# Editing an antibody Fv against an integrase core domain

The starting design was an antibody Fv, a pair of heavy and light variable domains, set against an integrase core domain-containing protein from Bacilli. All structures and binding outcomes here came from computational prediction, and none was measured in an experiment.

Target sequence: MSVLVSDLTYVKVGNRWNYICFLIDLYNREIVGYSIGEKKDAALVQRAFASVKYPLGQVKVFHTNRGSEFKNVGIDELLSKYKIKRSLSQKGDPYDNAVAEATFKILKKVV

Starting design: VH: EVQLVESGGGLVKPGGSLRLSCAASGYFFLTFQIHWVRQAPGKGLEWIGYILPIIDEIHYNEKFKTRFTISVDKAKNSAYLQMNSLRAEDTAVYYCTREREPQGGFLYWGQGTLVTVSS VL: DIQMTQSPSSLSASVGDRVTITCRASEDIDDELAWYQQKPGKVPKLLIYDADTLETGVPSRFSGTGSGTDYTLTISSLQPEDVATYFCQQYKSFPTTFGQGTKLEIK

Here is the predicted structure of the unmutated complex.
């Protein structure tokens, strides 16, 4: 579990829309942690990290988009604590293809 | 194209049990609620409950909560309705449904499966 | 639970007539109401959601109006293919509930 990728999706829980933040091991494309909440914020991402049952010390890179829920001081401190390097998506980023494929695999299980 | 296909209906005696299946395709199974609704012959529609597969969040109509159980098999992209202690009044066509995105009523319906509870 | 009461229970009308079906909720449902058409031997089809919005592919002769507790489905000029049972549904709160249905026939 060297590279974790993360993204948010919007899901309906009961009659209320919530964000789900999930953390994906890029190598095996499995969800290793997730969190749900009504707010799109750093706390949501922090709870997703807290849900991971595997040692975070093995993680070297955390790859996300540039959303404020990921790019903030709270997440900076979390990544610094575990010595995880931040990687942010940009046009042509080699991780973006892998993120799209991993997200597609999980979200397209129905097909 | 979103498709929902129910199966497992049939004739069962009062007090018996039956498990219905709903096979889903053409959409992201994990992130959408899948609902169960029934219709007794010549009657209206009655909501049973839903499951949100990604977190196994289930909501039942209290009328059915003690006898019916909703579950999923994420590997098969399928939802199930386990019905126990069946009664004559449970005779109905059973549908699985999915809501319109982002909101609204039930846009997607399976063809239904008939459950008949009779001696 | 929110009870949905439809009126009338059945209706017979001629081709070209204006048809009105009403649905009353036992409490305010804030326009979170859908209308369905179910033809004999077929599954329900969503016609209208959010009280007044036509689903894609639904003929423009169908319309929805209303607010609060009182909602109306109108067919402006009845066609032979509109023979069906019509249901309303509230989705404001769980359990989501349906009206008992209105059976529409051609004279």
């Amino acid at each position: 579990m060297s590279v974790l990728v993360s993204d948010l999706t919007y899901v309906k829980v009961g009659n209320r829309w919530n964000y789900i933040c999930f953390l994906i091991d890029l190598y095996n494309r499995e969800i290793v942690g997730y969190s749900i909440g009504e707010k799109k914020d750093a706390a949501l991402v922090q709870r997703a990290f807290a849900s991971v049952k595997y040692p975070l010390g093995q993680v070297k890179v955390f790859h996300t988009n540039r959303g404020s829920e990921f790019k903030n001081v709270g997440i900076d401190e979390l990544l610094s604590k575990y010595k995880i390097k931040r990687s942010l998506s940009q046009k042509g980023d080699p991780y973006d293809n892998a993120v799209a494929e991993a997200t597609f695999k999980i979200l397209k299980k129905v097909v | 194209e979103v498709q929902l296909v129910e199966s497992g209906g049939g004739l069962v005696k009062p007090g018996g049990s039956l498990r219905l299946s709903c096979a889903a395709s053409g959409y992201f199974f994990l992130t959408f609620q899948i609902h169960w609704v029934r219709q007794a012959p010549g009657k209206g529609l009655e909501w049973i409950g839903y499951i949100l597969p990604i977190i196994d969040e289930i909501h039942y109509n209290e009328k059915f909560k003690t006898r019916f159980t909703i579950s999923v098999d994420k590997a098969k992209n399928s939802a199930y309705l386990q019905m126990n202690s069946l009664r004559a009044e449970d005779t109905a066509v059973y549908y699985c449904t999915r809501e319109r995105e982002p909101q609204g009523g039930f846009l997607y319906w399976g063809q239904g499966t008939l459950v008949t509870v009779s001696s | 639970d929110i009870q949905m009461t439809q009126s009338p229970s059945s209706l017979s009308a001629s081709v070209g007539d204006r048809v009105t079906i009403t649905c009353r909720a036992s409490e305010d449902i804030d326009d979170e109401l859908a209308w369905y058409q179910q033809k004999p031997g077929k599954v329900p089809k969503l016609l209208i959601y959010d009280a007044d919005t036509l689903e894609t592919g639904v003929p423009s002769r169908f319309s929805g109006t209303g607010s609060g507790t009182d909602y109306t489905l109108t067919i402006s000029s009845l066609q032979p293919e509109d023979v069906a049972t019509y249901f309303c549904q509230q989705y404001k709160s769980f359990p989501t509930t349906f009206g008992q249905g209105t059976k529409l026939e051609i004279k």

Residues are numbered sequentially along each chain rather than by an antibody convention. Binder residues are labelled heavy or light.

The heavy chain made most of the initial contacts. In CDR-H1, heavy Phe28 rested on target Leu107 and heavy Thr31 on target Val11. In CDR-H2, heavy Ile54 and Ile55 covered target strand residues Ile20, Tyr34 and Ile36, while heavy framework residue Asn77 touched target Val110.

Polar contacts gathered around target residues 12 to 15. Heavy Gln33 hydrogen-bonded to the backbone of Lys12 and Gly14, heavy Tyr50 to that of Gly14, and heavy Glu99 formed a salt bridge with Lys12. Light Lys92 and Phe94 met the loop at Gly14 and Asn15.

Each candidate was compared with the baseline, the best design up to that point.

## Candidate 1: light Ser93Tyr

The model suggested that light Ser93Tyr did not appreciably affect recognition of the target. Serine at this CDR-L3 position only grazed target Asn15, and tyrosine did the same. The larger ring apparently found no useful surface, and the edit was not kept.

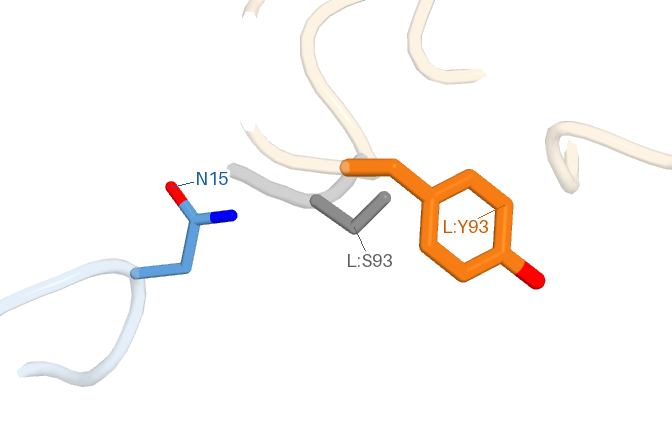
Light Ser93Tyr beside target Asn15, with the old side chain in gray, the new one in orange and target residues in blue. Dashes in these pictures mark polar contacts in a single prediction; the discussion ignores those that don't recur across predictions.

## Candidate 2: heavy Leu30Ile

For the heavy Leu30Ile variant, the predicted strength of binding persisted. Leucine in CDR-H1 had brushed target Ile106, whereas its isomer made no steady contact, and neighboring heavy Thr31 lost its packing on target Val11. These contacts seemed to contribute little, and the baseline stood.

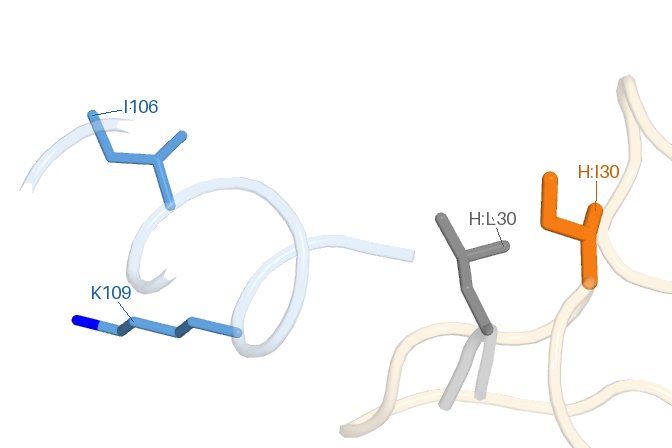
Heavy Leu30Ile with target Ile106 and Lys109.

## Candidate 3: light Thr96Asn

Evaluating light Thr96Asn predicted better binding to the target. Neither threonine nor asparagine at this CDR-L3 position touched the target steadily, so the contacts did not explain the gain. An effect on loop shape or chain pairing was possible but unproven. This candidate became the baseline.

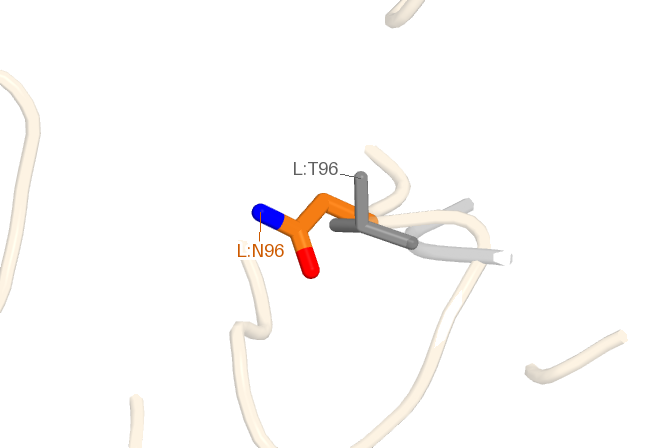
Light Thr96Asn, with no target residue close enough to be drawn.

## Candidate 4: heavy Phe29Leu/Ile54Thr

The modelled interaction of the heavy Phe29Leu/Ile54Thr variant lost a great deal of strength against the baseline. Heavy position 29 had no steady target contact before or after. Heavy Ile54 had packed on target Ile20 and Tyr34, while threonine reached Tyr34 and Ile36 instead, and heavy Glu101 gained contact with target Trp17.

A smaller, more polar residue may have suited this hydrophobic patch poorly, or removing the phenylalanine may have disturbed CDR-H1. The two effects could not be separated, and both edits were dropped.

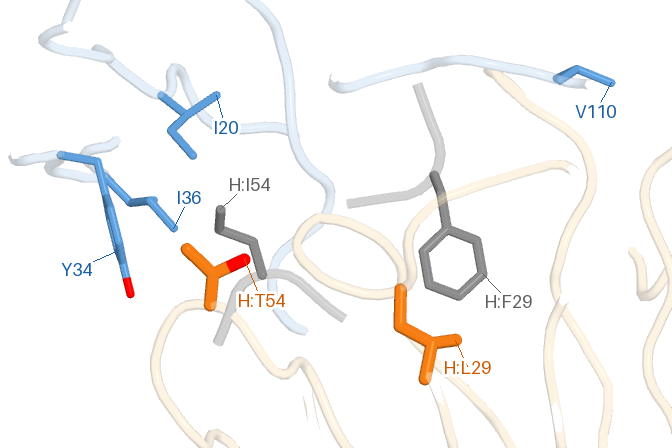
Heavy Phe29Leu/Ile54Thr with target Ile20, Tyr34, Ile36 and Val110.

## Candidate 5: heavy Ile55Asn

The model suggested that heavy Ile55Asn left recognition essentially unaltered. Isoleucine had packed against target Tyr34 and Ile36, and asparagine only skimmed them. Hydrophobic bulk therefore seemed dispensable at this CDR-H2 position. The baseline was retained.

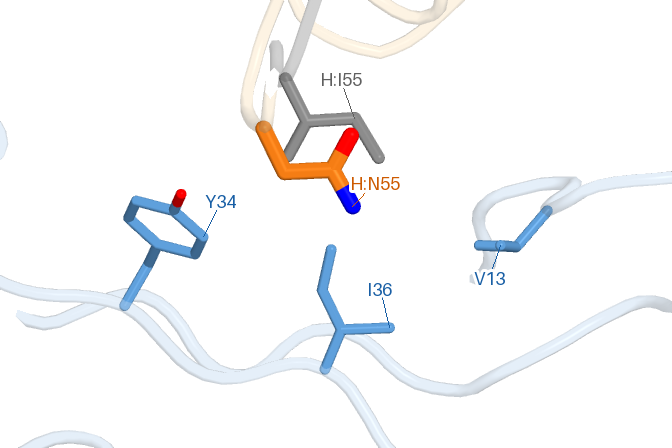
Heavy Ile55Asn with target Val13, Tyr34 and Ile36.

## Candidate 6: heavy Thr31Ile

For the heavy Thr31Ile variant, predicted binding grew stronger. In the baseline, threonine made only glancing contact with target Val11, Lys12 and Ile20. Isoleucine packed on target Phe22, a strand residue.

Both side chains branch at the beta carbon, but isoleucine lacks the hydroxyl and extends one carbon farther. That added nonpolar reach probably suited the aromatic surface. The edit was carried forward.

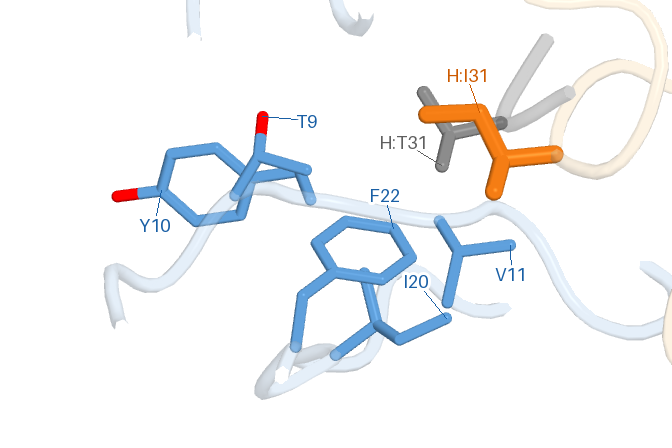
Heavy Thr31Ile with target Thr9, Tyr10, Val11, Ile20 and Phe22.

## Candidate 7: heavy Pro102Leu

Evaluation of heavy Pro102Leu predicted roughly unchanged binding. The CDR-H3 proline had made a backbone hydrogen bond to target Trp17. Leucine instead packed on Tyr10 and Trp17, and heavy Glu99 gained packing on target Lys12. The new contacts may simply have offset the lost bond, and proline stayed.

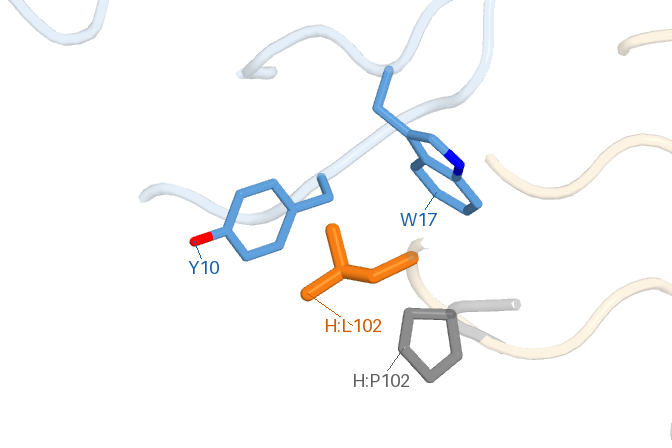
Heavy Pro102Leu with target Tyr10 and Trp17.

## Candidate 8: heavy Ile54Asn

The interaction of the heavy Ile54Asn variant was predicted to be far weaker than the baseline's. Isoleucine had packed on target Tyr34 and made a backbone hydrogen bond to it. With asparagine, the model could not place the antibody reliably, so no new contacts could be read.

This single edit suggested that heavy position 54 needed a hydrophobic side chain, consistent with the earlier threonine variant. The same substitution had been tolerated just one residue away. Isoleucine was retained.

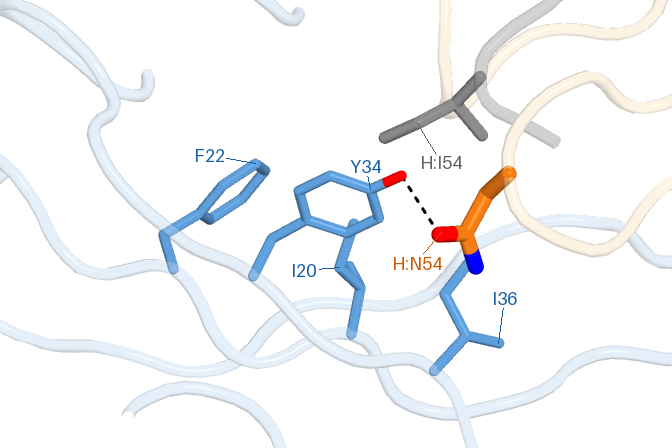
Heavy Ile54Asn with target Ile20, Phe22, Tyr34 and Ile36.

## Candidate 9: heavy Tyr50Asp

The model suggested that heavy Tyr50Asp severely hindered recognition. The CDR-H2 tyrosine had hydrogen-bonded to the backbone of target Gly14, and with aspartate no dependable binding arrangement emerged. Aspartate is much shorter and negatively charged, so it plausibly could neither span the gap nor replace the ring's bulk. The edit was discarded.

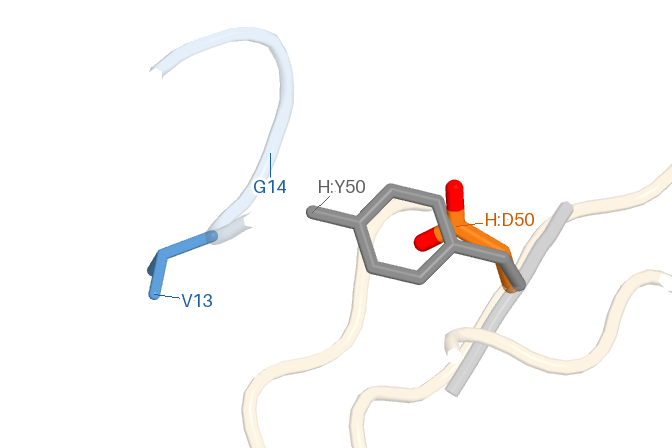
Heavy Tyr50Asp with target Val13 and Gly14.

## Candidate 10: heavy Tyr27Ser/Ile55Glu

For the heavy Tyr27Ser/Ile55Glu variant, the computed strength of binding rose. Heavy Tyr27 had barely reached target Lys109, whereas serine sat against Lys108 in the helix. Heavy Ile55 by now only brushed target Val13, Tyr34 and Ile36, while glutamate hydrogen-bonded to Tyr34 and packed on Ile36.

CDR-H1 also engaged target Val111, the last residue of the chain. Heavy Phe28 packed on it, and heavy Phe29 and Leu30 formed backbone-to-backbone hydrogen bonds with it. The small serine may have let the loop settle closer, and glutamate offered a polar group with more reach than asparagine. Neither edit could be credited alone, and both entered the baseline.

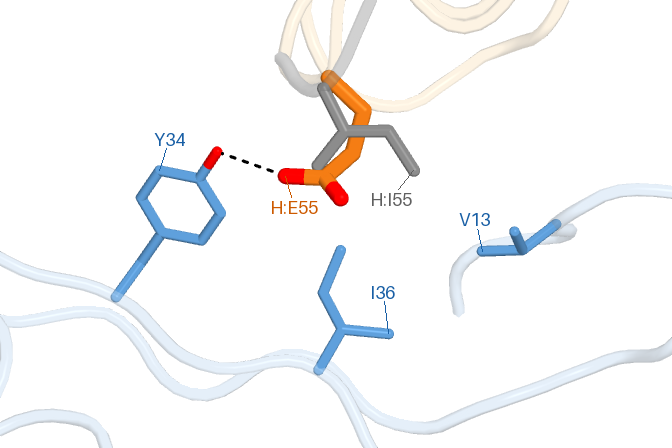
Heavy Ile55Glu with target Val13, Tyr34 and Ile36.

## Candidate 11: light Tyr91Met

Evaluating light Tyr91Met predicted about the same binding as before. Both CDR-L3 side chains made only marginal contact with target Asn15. Elsewhere, heavy Phe28 gained a backbone hydrogen bond with target Lys108, and heavy Gln103 bonded to target Trp17. Heavy Glu101 and Pro102 lost their respective packing and bond with Trp17, and heavy Glu99 its packing on target Lys12. The exchanges apparently balanced, and the baseline held.

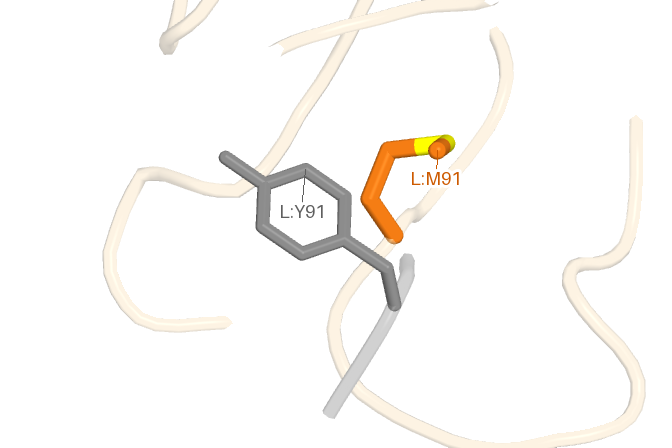
Light Tyr91Met, with no target residue near enough to appear.

## Candidate 12: heavy Phe28Gln

The modelled interaction of the heavy Phe28Gln variant lost strength against the baseline. Phenylalanine had packed on target Lys108 and Val111, while glutamine lay against Leu107. Heavy Phe29 and Leu30 lost their backbone bonds to Val111, and Leu30 lost its packing there too. The nonpolar ring probably helped hold the loop where those bonds could form, and it was kept.

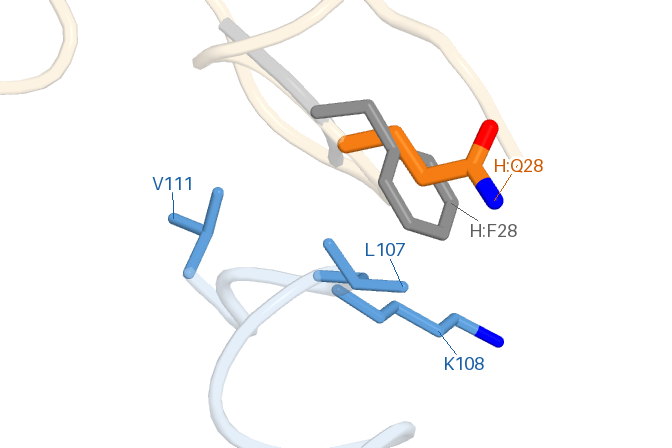
Heavy Phe28Gln with target Leu107, Lys108 and Val111.

## Candidate 13: heavy Phe29Leu/Tyr50Asn

The model suggested that heavy Phe29Leu/Tyr50Asn hindered recognition. Neither new residue contacted the target steadily, so the bonds from heavy position 29 to target Val111 and from heavy position 50 to target Gly14 disappeared. Heavy Phe28 and Leu30 also left Val111. Phe28 moved onto target Lys105 and Ile106, and heavy Ile31 gained contact with Leu107.

Asparagine, like aspartate, was probably too short to replace tyrosine. Heavy Phe29Leu was never tested alone, however, so its share remained unknown. Neither edit was adopted.

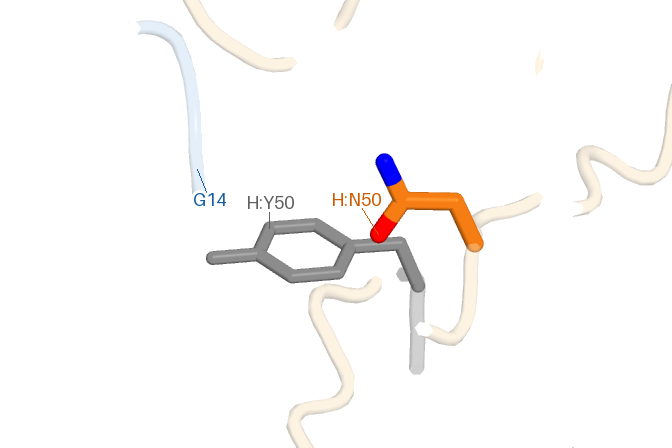
Heavy Tyr50Asn with target Gly14.

## Candidate 14: heavy Phe28Tyr/Leu52Gly

For the heavy Phe28Tyr/Leu52Gly variant, predicted binding strength fell sharply. The antibody shifted on the target, and the ring at heavy position 28 left Lys108 and Val111 for Thr103. Heavy Leu52 in CDR-H2 had packed on target Val11 and Val13, while glycine made no steady contact. Heavy Ser27 lost Lys108, and the backbone bonds to Val111 vanished.

Removing the leucine may have left a hydrophobic gap, or the added hydroxyl may have displaced CDR-H1. The pair did not distinguish these explanations and was rejected.

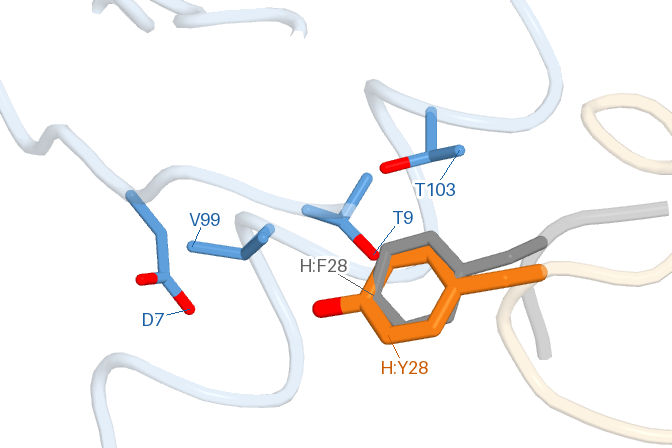
Heavy Phe28Tyr with target Asp7, Thr9, Val99 and Thr103, with the old binder laid onto the new pose.

## Candidate 15: light Lys92Tyr

Evaluation of light Lys92Tyr predicted little change in binding. Both residues hydrogen-bonded to target Asn15 through their backbone, which probably explained the tolerance for such different side chains. Heavy Phe28 gained a backbone bond with target Lys108 without evident benefit. The baseline remained in place.

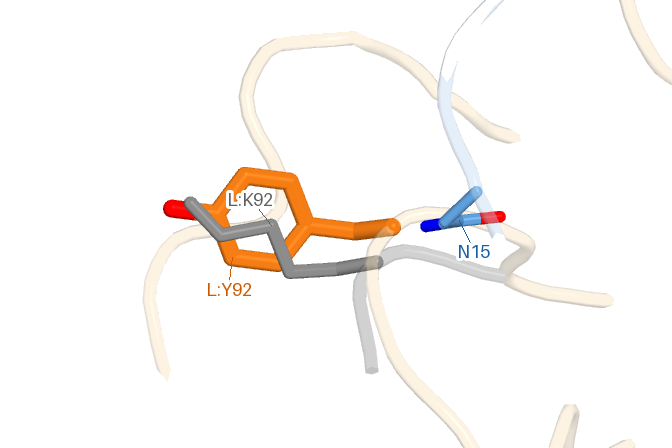
Light Lys92Tyr beside target Asn15.

## The final design

Candidate 10 was the best overall, carrying light Thr96Asn and heavy Tyr27Ser/Thr31Ile/Ile55Glu. It was predicted to bind far better than the starting design, and its interface was modelled with confidence.

Final design: VH: EVQLVESGGGLVKPGGSLRLSCAASGSFFLIFQIHWVRQAPGKGLEWIGYILPIEDEIHYNEKFKTRFTISVDKAKNSAYLQMNSLRAEDTAVYYCTREREPQGGFLYWGQGTLVTVSS VL: DIQMTQSPSSLSASVGDRVTITCRASEDIDDELAWYQQKPGKVPKLLIYDADTLETGVPSRFSGTGSGTDYTLTISSLQPEDVATYFCQQYKSFPNTFGQGTKLEIK

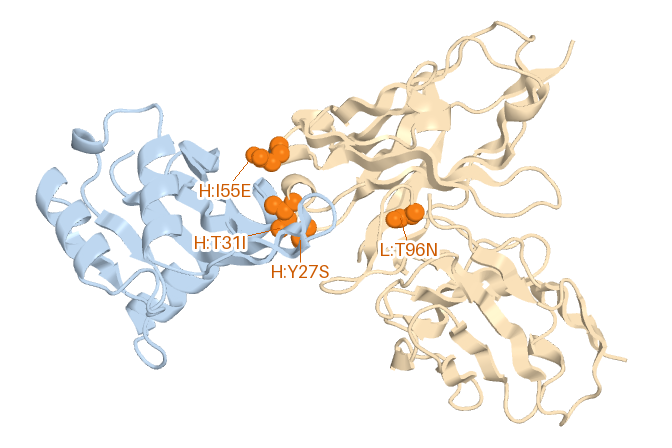
The whole final complex, with the target in pale blue, the binder in pale orange and side chains that differ from the start as orange spheres.

## What the target wanted from a binder

The predictions favored hydrophobic side chains against the target's strands: heavy Ile31 on Ile20 and Phe22, heavy Ile54 on Tyr34 and, less certainly, heavy Leu52 on Val11 and Val13. At the target's chain end, they favored heavy Phe28 on Lys108 and Val111, with backbone bonds from the next two residues. Small heavy Ser27 and hydrogen-bonding heavy Glu55 were supported only as a pair.

Around target Lys12 and Gly14, the preferred design kept the long reach of heavy Tyr50, together with the untested hydrogen bonds of heavy Gln33 and salt bridge of heavy Glu99. Light Asn96 was favored without a direct contact. The substitutions tried at light positions 91 to 93 and heavy positions 30 and 102 made little difference.

The predictions argued against polar replacements at heavy positions 28 and 54, short side chains at heavy position 50, and changes that pulled CDR-H1 away from target Val111.